# Nanobody variants against ribosomal protein bS6

The target, small ribosomal subunit protein bS6 from Candidatus Gottesmanbacteria: MQRKYELMLVLRPDFGIEEKPIREFVKKVSGDREVVELTIMGKKRLAYTIKKQTEGVYVAVTIAGPALKVVELEKQFKQGTDVLRYLLIVKE

The starting nanobody (VHH): ELQLVESGGGLVQAGGSLTVSCAASGSFSYFIDMGWSRQAPGKERELVAEILSSGSTRYADTVKGRFTISRDNAKNTLYLQMNSLKPEDTAMYYCAANAVNLGGRKIDPYWGQGTQVTVSG

Computed backbone of the complex, before any changes:
């Protein structure tokens, strides 16, 4: 079944703001789905300290393809240190 | 644009209770997470409590069991119920959030101006 998602990310600050590393990370997360749009909004001061970070890299992603396994995505983000916060929104 | 406004601060005796509120207004689609931070004179700002979009909550060890964070999505209002208050809880309390505007495909941090809580012994 084909689905469309908005994935909102706050990444750790030393991830940087360069498109290539961020796109590679997003492609890894999206698997066999298409990254329809990627917007890097930049490094911003966090609303509050998260995992000892005071800044984060804010990224919005549109993904299309087979349904995401939300449990696996959540597990991946919790195991790593790259993602400070995320929100996954089903569009269609 | 989203604005966060705290209210409900004041003077309270040690052992007392107080609820502070954070009203959200303006244009936004979703909150990713919201939280309360506090800053006492001469100290660094510390996160006191947070609530994620899932409803999951986390608390600083110094307030665990005494403070409760909650959210009323219909009113777009965040609350912090503070019980068994101590003089050490005296601080400026700040509301903060990461919010999403899907119309602009934006995610941004927001924070308010704070409300003072003073606990007298």
């Amino acid at each position: 079944m084909q689905r469309k998602y908005e994935l909102m990310l706050v990444l750790r600050p030393d991830f940087g703001i360069e498109e290539k590393p961020i796109r590679e990370f997003v492609k890894k997360v999206s698997g066999d789905r298409e990254v329809v749009e990627l917007t890097i909004m930049g490094k911003k001061r966090l609303a509050y300290t998260i995992k000892k970070q005071t800044e984060g890299v804010y990224v919005a992603v549109t993904i299309a393809g087979p349904a995401l396994k939300v449990v696996e995505l959540e597990k991946q983000f919790k195991q790593g240190t790259d993602v400070l916060r995320y929100l996954l929104i089903v569009k269609e | 644009e989203l604005q966060l406004v705290e209210s409900g601060g004041g003077l309270v005796q040690a052992g007392g209770s107080l609820t502070v509120s954070c009203a959200a207004s303006g244009s936004f689609s979703y909150f990713i997470d919201m939280g309360w931070s506090r800053q006492a004179p001469g100290k660094e700002r510390e996160l006191v409590a947070e609530i994620l979009s899932s409803g999951s909550t986390r608390y600083a060890d110094t307030v665990k069991g005494r403070f409760t964070i909650s959210r009323d999505n219909a009113k777009n209002t965040l609350y912090l119920q503070m019980n068994s208050l101590k003089p050490e809880d005296t601080a400026m309390y700040y509301c903060a959030a990461n919010a999403v505007n899907l119309g602009g495909r934006k995610i941004d941090p927001y924070w308010g101006q704070g409300t003072q809580v003073t606990v007298s012994g």

The site combined a strand surface, including target Met8, Met41, Tyr58, Leu87 and Ile89, with a loop carrying target Ala47 and Tyr48. Target Lys44 and Arg85 supplied positive charge, and target Glu6 and Glu37 negative charge.

Numbering is sequential along each chain, not by an antibody scheme, and residues belong to the binder unless marked as the target's. All structures and outcomes are model predictions, which experiments might not bear out. Each design was made from, and compared with, the baseline, meaning the best design so far.

1. With aspartate in place of Ile32, the modelled interface deteriorated sharply. This CDR1 isoleucine had rested against target Leu87, and the variant had no reliable pose. A carboxylate was probably a poor partner for that nonpolar side chain.

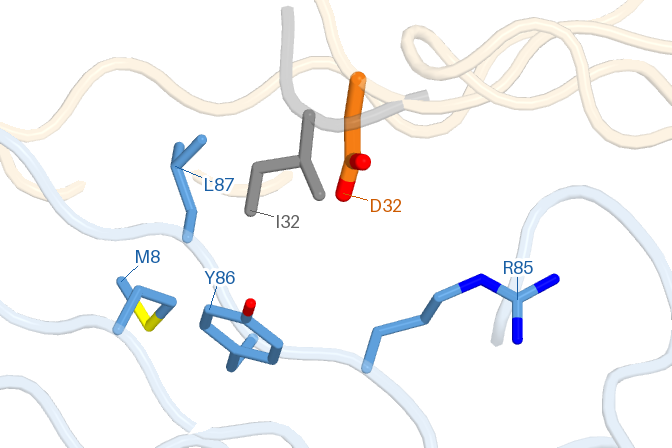
Aspartate (orange) in place of Ile32 (gray), with target Met8, Arg85, Tyr86 and Leu87 in blue. The close-ups each come from a single predicted structure, whose polar contacts are dashed; the text goes by what most predictions agree on, which may be fewer bonds.

2. Asparagine in place of Asp33, with arginine in place of Leu102, made the modelled interface deteriorate greatly. Asp33 had formed a salt bridge with target Arg85 and a hydrogen bond to target Tyr48, while Leu102 lay against target Glu6 and Ile89. No dependable pose emerged, and either change in charge could have been responsible.

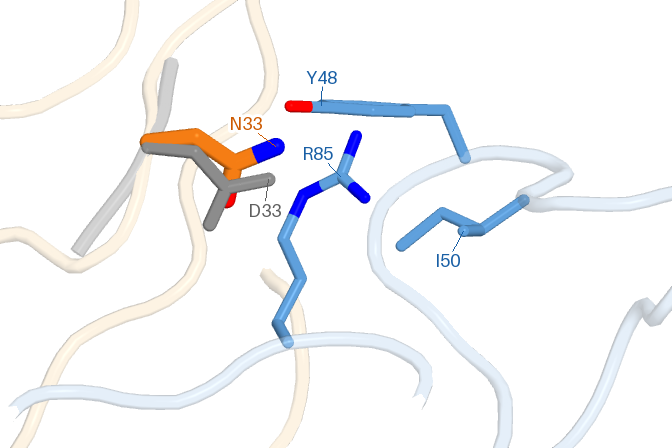
Asparagine in place of Asp33, laid onto the baseline pose with target Tyr48, Ile50 and Arg85.

3. Glycine in place of Asp33 improved the modelled interface and entered the baseline. The salt bridge to target Arg85 disappeared, as did the contact of Ala96 with target Tyr48. However, Gly33 and Met34 now made backbone hydrogen bonds to that tyrosine, and Asn98 bonded to the backbone of target Ala47. Removing the side chain may have let the target loop settle against the binder's main chain.

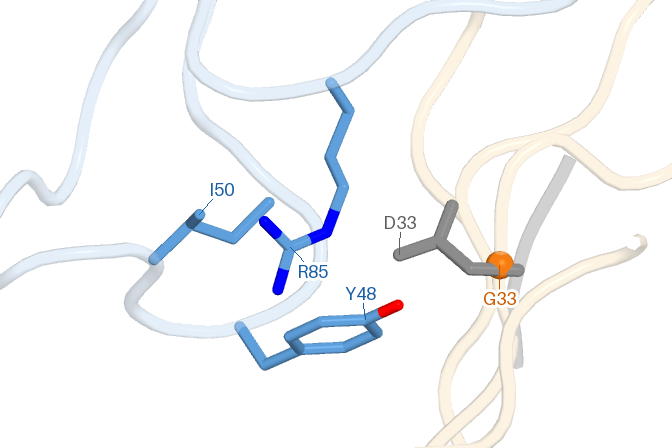
Glycine in place of Asp33, with target Tyr48, Ile50 and Arg85.

4. The modelled interface deteriorated severely with tyrosine in place of Asp108. This CDR3 aspartate had formed a salt bridge with target Lys44, which a bulky, neutral ring cannot reproduce. That loss may explain why the binder could not be placed confidently.

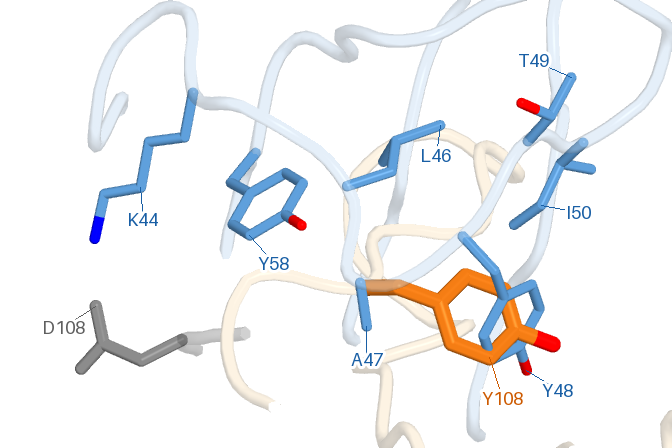
Tyrosine in place of Asp108, laid onto the baseline pose with target residues including Lys44 and Tyr58.

5. Leucine in place of Asn98 came with tyrosine in place of Arg105, and the modelled interface deteriorated steeply. Asn98 had hydrogen-bonded to target Ala47 and Tyr58, whereas Arg105 only brushed target Glu6, Glu37, Met41 and Thr62 in this baseline. Losing a positive charge near the glutamates may have mattered, but the pose was uncertain and the replacements could not be separated.

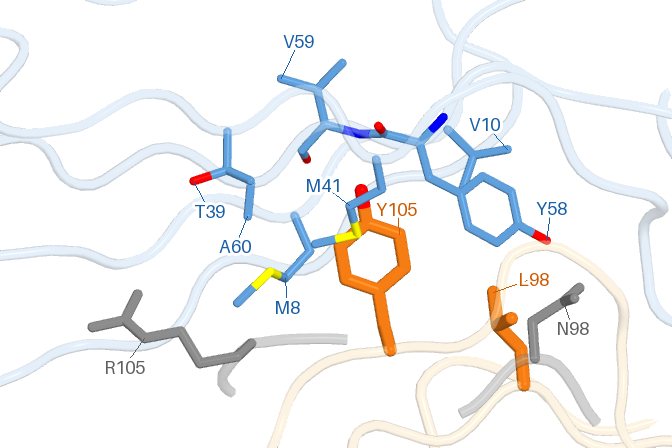
Leucine in place of Asn98 and tyrosine in place of Arg105, laid onto the baseline pose with target residues including Thr39, Met41 and Tyr58.

6. Aspartate in place of Gly35 and asparagine in place of Leu52 caused a large deterioration of the modelled interface, leaving no trustworthy pose. Gly35 had grazed target Tyr48, and Leu52 had leaned on target Arg85. Either crowding near the tyrosine or lost packing was a plausible cause.

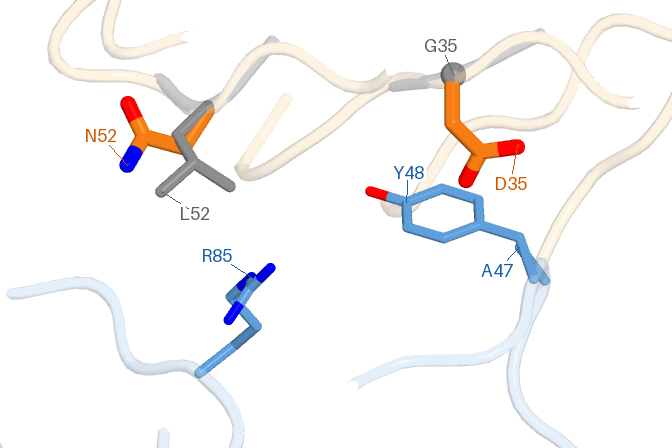
Aspartate in place of Gly35 and asparagine in place of Leu52, laid onto the baseline pose with target Ala47, Tyr48 and Arg85.

7. With lysine in place of Arg58 and serine in place of Ala96, the modelled interface deteriorated greatly. Lysine preserved the positive charge that had sat near target Arg85, and serine added a hydroxyl where alanine had touched target Ala47. The old contacts did not readily explain why such modest changes left the pose unresolved.

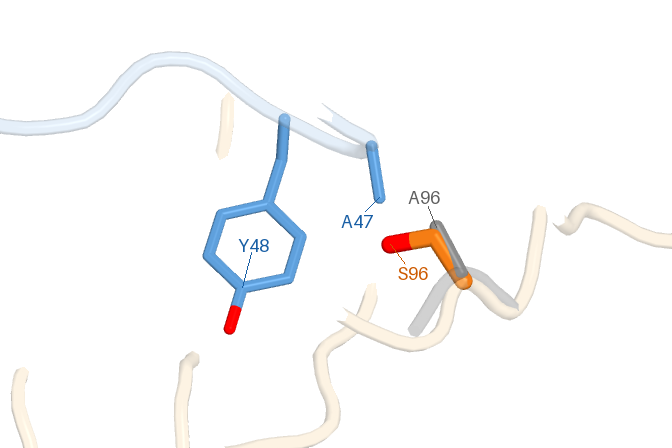
Serine in place of Ala96, laid onto the baseline pose with target Ala47 and Tyr48.

8. This design had asparagine in place of Gly33 and glutamate in place of Pro109, and its modelled interface deteriorated sharply. Pro109 had lain along target Arg45, Leu46 and Ala47; glutamate kept only the alanine contact, and Asn33 scarcely reached target Arg85. The binder shifted, meeting target Thr49 and Ile50 through Leu47 but losing hydrogen bonds to target Tyr48 and the contact of Ile32 with target Leu87.

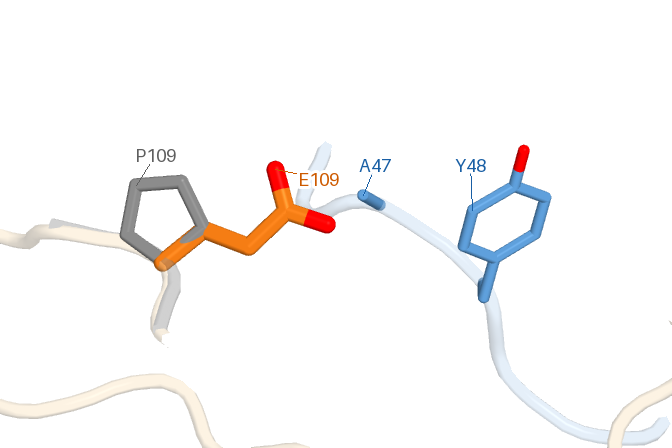
Glutamate in place of Pro109, with the old binder laid onto the new pose beside target Ala47 and Tyr48.

9. Tryptophan in place of Ile32, together with isoleucine in place of Ala96, made the modelled interface deteriorate severely. Ile32 had fitted against target Arg85 and Leu87, and Ala96 against target Ala47. Both replacements added bulk, so crowding may explain the lack of a convincing pose.

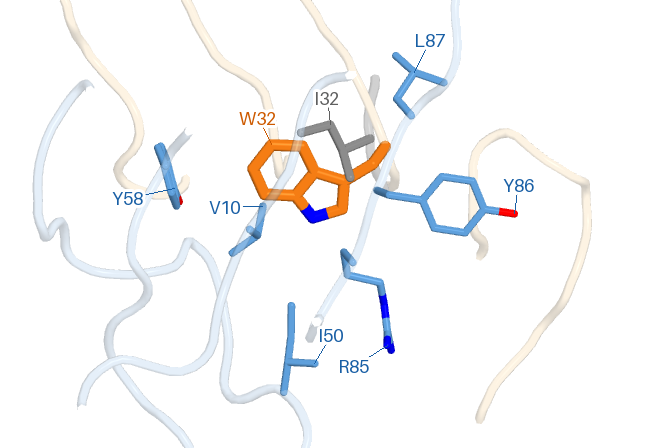
Tryptophan in place of Ile32, laid onto the baseline pose with target residues including Arg85 and Leu87.

10. The modelled interface deteriorated with aspartate in place of Asn98 and alanine in place of Pro109. Aspartate kept the hydrogen bonds to target Ala47 and Tyr58, but alanine no longer reached target Arg45. Gly33 and Met34 also lost their backbone bonds to target Tyr48, suggesting that the target loop sat less snugly.

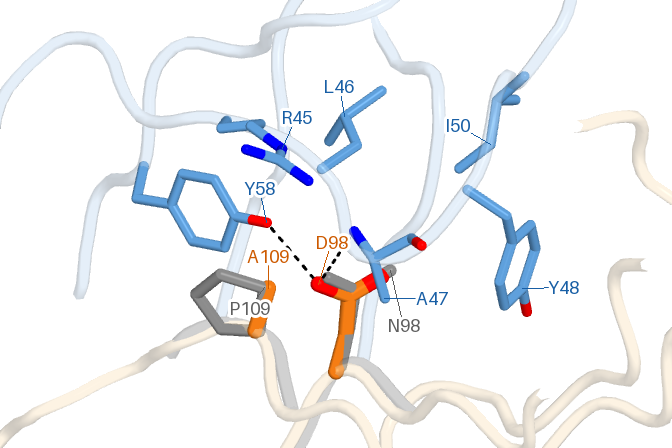
Aspartate in place of Asn98 and alanine in place of Pro109, with target residues including Arg45, Ala47 and Tyr58.

11. With asparagine in place of Gly33 as the sole replacement, the modelled interface deteriorated greatly. Glycine's backbone had bonded to target Tyr48; the variant had no reliable placement. Space here may be tight, with aspartate partly repaying its bulk through a salt bridge that asparagine cannot form.

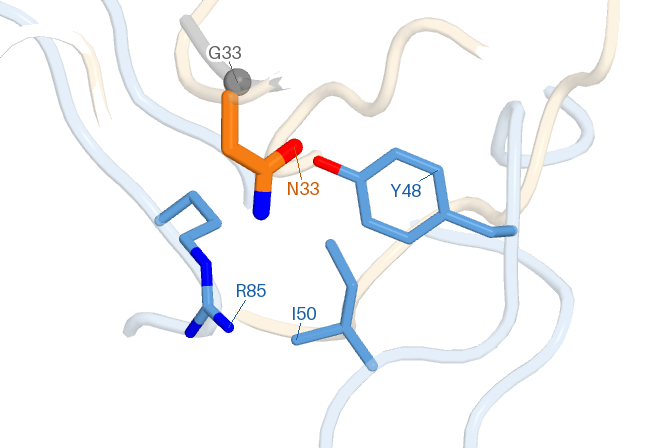
Asparagine in place of Gly33, laid onto the baseline pose with target Tyr48, Ile50 and Arg85.

12. Valine in place of Ser53 and tyrosine in place of Ala97 brought a steep deterioration of the modelled interface. Ser53 had only skimmed target Leu87, as Ala97 had target Ala47 and Tyr48. Both new side chains were larger, but such faint contacts did little to explain the uncertain pose.

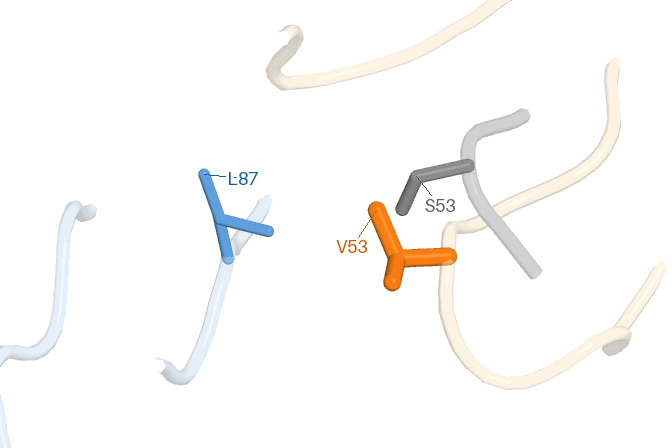
Valine in place of Ser53, with target Leu87.

13. Methionine in place of Tyr110 made the modelled interface deteriorate. Both residues hardly touched target Ala47, yet Ile107 and Asp108 lost their bonds to target Lys44, and Asn98 its bond to target Tyr58. The aromatic ring may have supported the shape of CDR3.

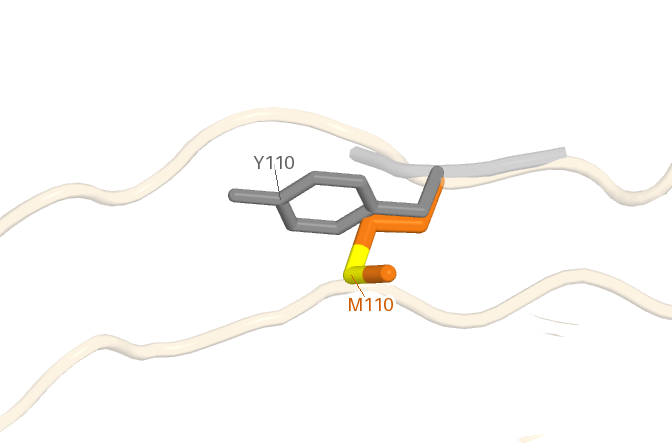
Methionine in place of Tyr110, with no target residue close enough to be drawn.

14. With isoleucine in place of Ser53, the modelled interface deteriorated sharply, and no credible pose remained. Serine's marginal contact with target Leu87 did not account for this. As with valine in design 12, a branched, nonpolar side chain may have disturbed CDR2.

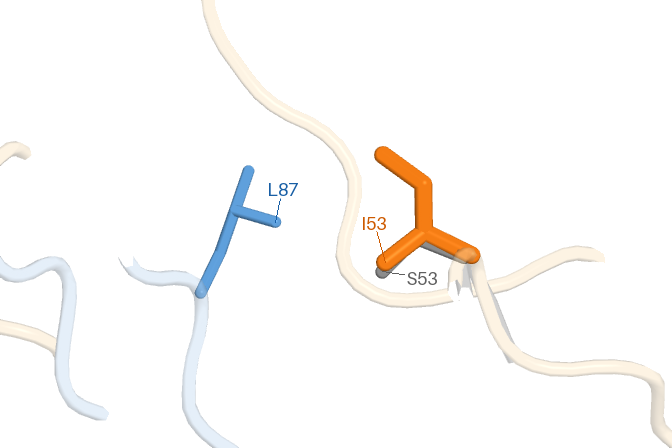
Isoleucine in place of Ser53, laid onto the baseline pose with target Leu87.

15. Glutamate in place of Asp108 was paired with leucine in place of Tyr110, and the modelled interface deteriorated. Despite its matching charge, glutamate did not keep the salt bridge to target Lys44, and Ile107 lost its backbone bond to that lysine. Leucine, like tyrosine, merely grazed target Ala47, but design 13 had lost the same bonds through position 110 alone, so glutamate could not be singled out.

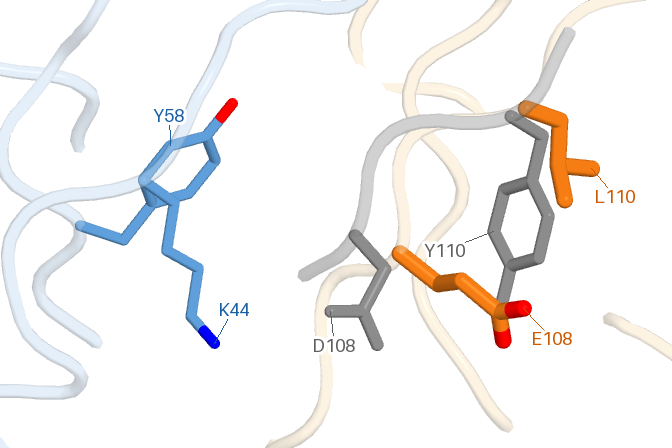
Glutamate in place of Asp108 and leucine in place of Tyr110, with target Lys44 and Tyr58.

16. With valine in place of Gly104 and glutamine in place of Lys106, the modelled interface improved, and both were carried forward. Lys106 had only brushed target Met41, whereas glutamine hydrogen-bonded to target Lys44, perhaps also relieving repulsion between the lysines. Gly104 had skimmed target Met8, and valine made no lasting contact. Elsewhere, Leu102 regained contact with target Glu6, while Gly33 lost its bond to target Tyr48.

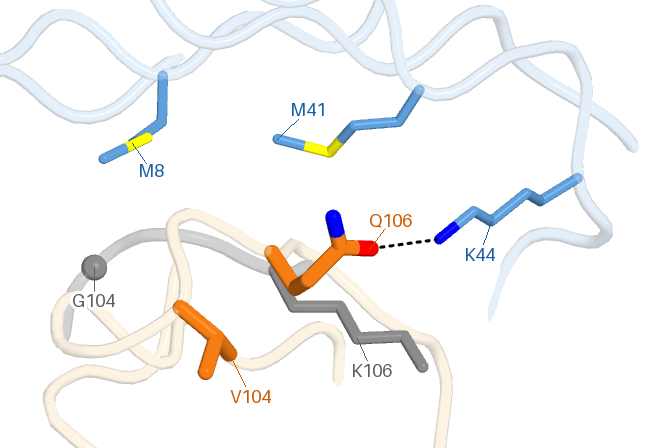
Valine in place of Gly104 and glutamine in place of Lys106, with target Met8, Met41 and Lys44.

17. Methionine in place of Tyr30 and leucine in place of Ala96 made the modelled interface deteriorate greatly, with no dependable pose. Tyr30 had covered target Leu87 and Ile89, and Ala96 had sat against target Ala47. Losing the flat ring or overfilling the space beside the target loop could each have contributed.

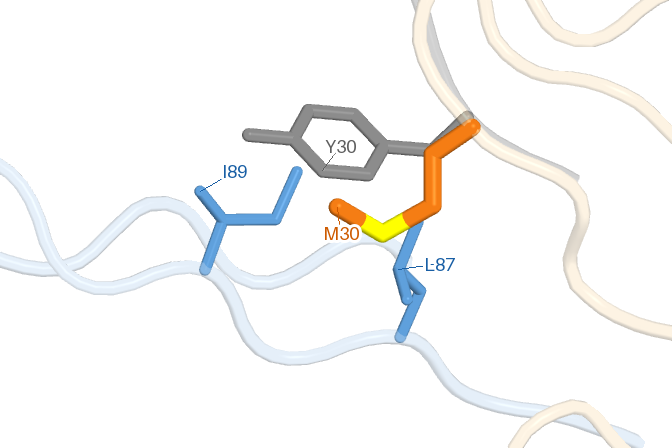
Methionine in place of Tyr30, with target Leu87 and Ile89.

18. Threonine in place of Leu52 and leucine in place of Asn98 improved the modelled interface, and both joined the baseline. Threonine preserved the contact with target Arg85. Leu98 exchanged hydrogen bonds for packing against target Ala47 and Tyr58, whose methyl group and ring plausibly suit a nonpolar neighbour. Ala96 regained target Tyr48, Gln106 traded its bond to target Lys44 for contact with target Met41, and Pro109 lost touch with target Arg45. Leu98 had also appeared in design 5, making the Arg105 replacement the likelier problem there, although the baselines differed.

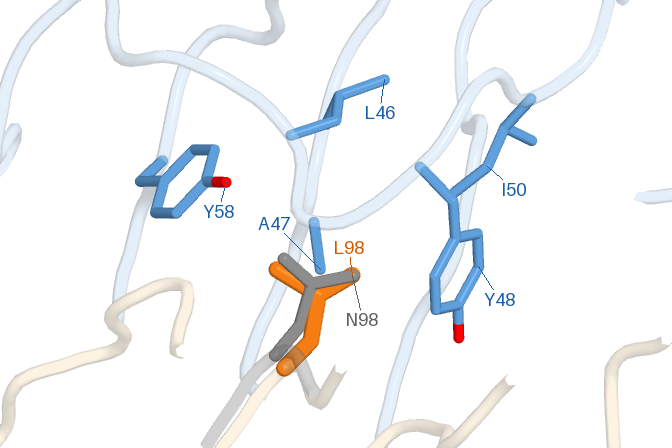
Leucine in place of Asn98, with target Leu46, Ala47, Tyr48, Ile50 and Tyr58.

Design 18 was the best overall, with a confidently modelled interface that was greatly improved over the start. It carried Gly33, Thr52, Leu98, Val104 and Gln106.

Its sequence: ELQLVESGGGLVQAGGSLTVSCAASGSFSYFIGMGWSRQAPGKERELVAEITSSGSTRYADTVKGRFTISRDNAKNTLYLQMNSLKPEDTAMYYCAALAVNLGVRQIDPYWGQGTQVTVSG

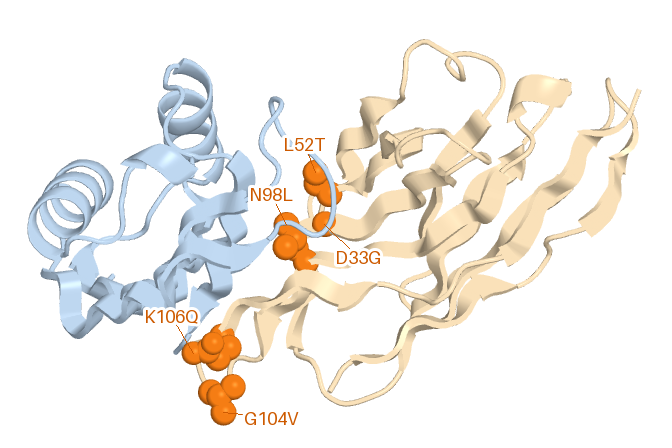
The final complex, with the target pale blue, the binder pale orange and side chains that differ from the start as orange spheres.

Around target Ala47 and Tyr48, the predictions favored glycine at position 33, a small Ala96, hydrogen bonds from Glu50 and the Met34 backbone, and packing from Leu47, Leu98, Pro109 and Trp111. Over the target's strands, they favored aromatic or aliphatic side chains at Tyr30, Ile32, Val100, Leu102 and Ile107. The preferred charge pairs were Glu50 with target Arg85, Arg105 with target Glu6 and Glu37, and Asp108 with target Lys44, with a neutral Gln106 nearby. Several of these preferences rested only on modelled contacts or paired replacements. The clearest things to avoid, each isolated in a prediction, were aspartate at binder position 32, asparagine at 33, isoleucine at 53, tyrosine at 108 and methionine at 110.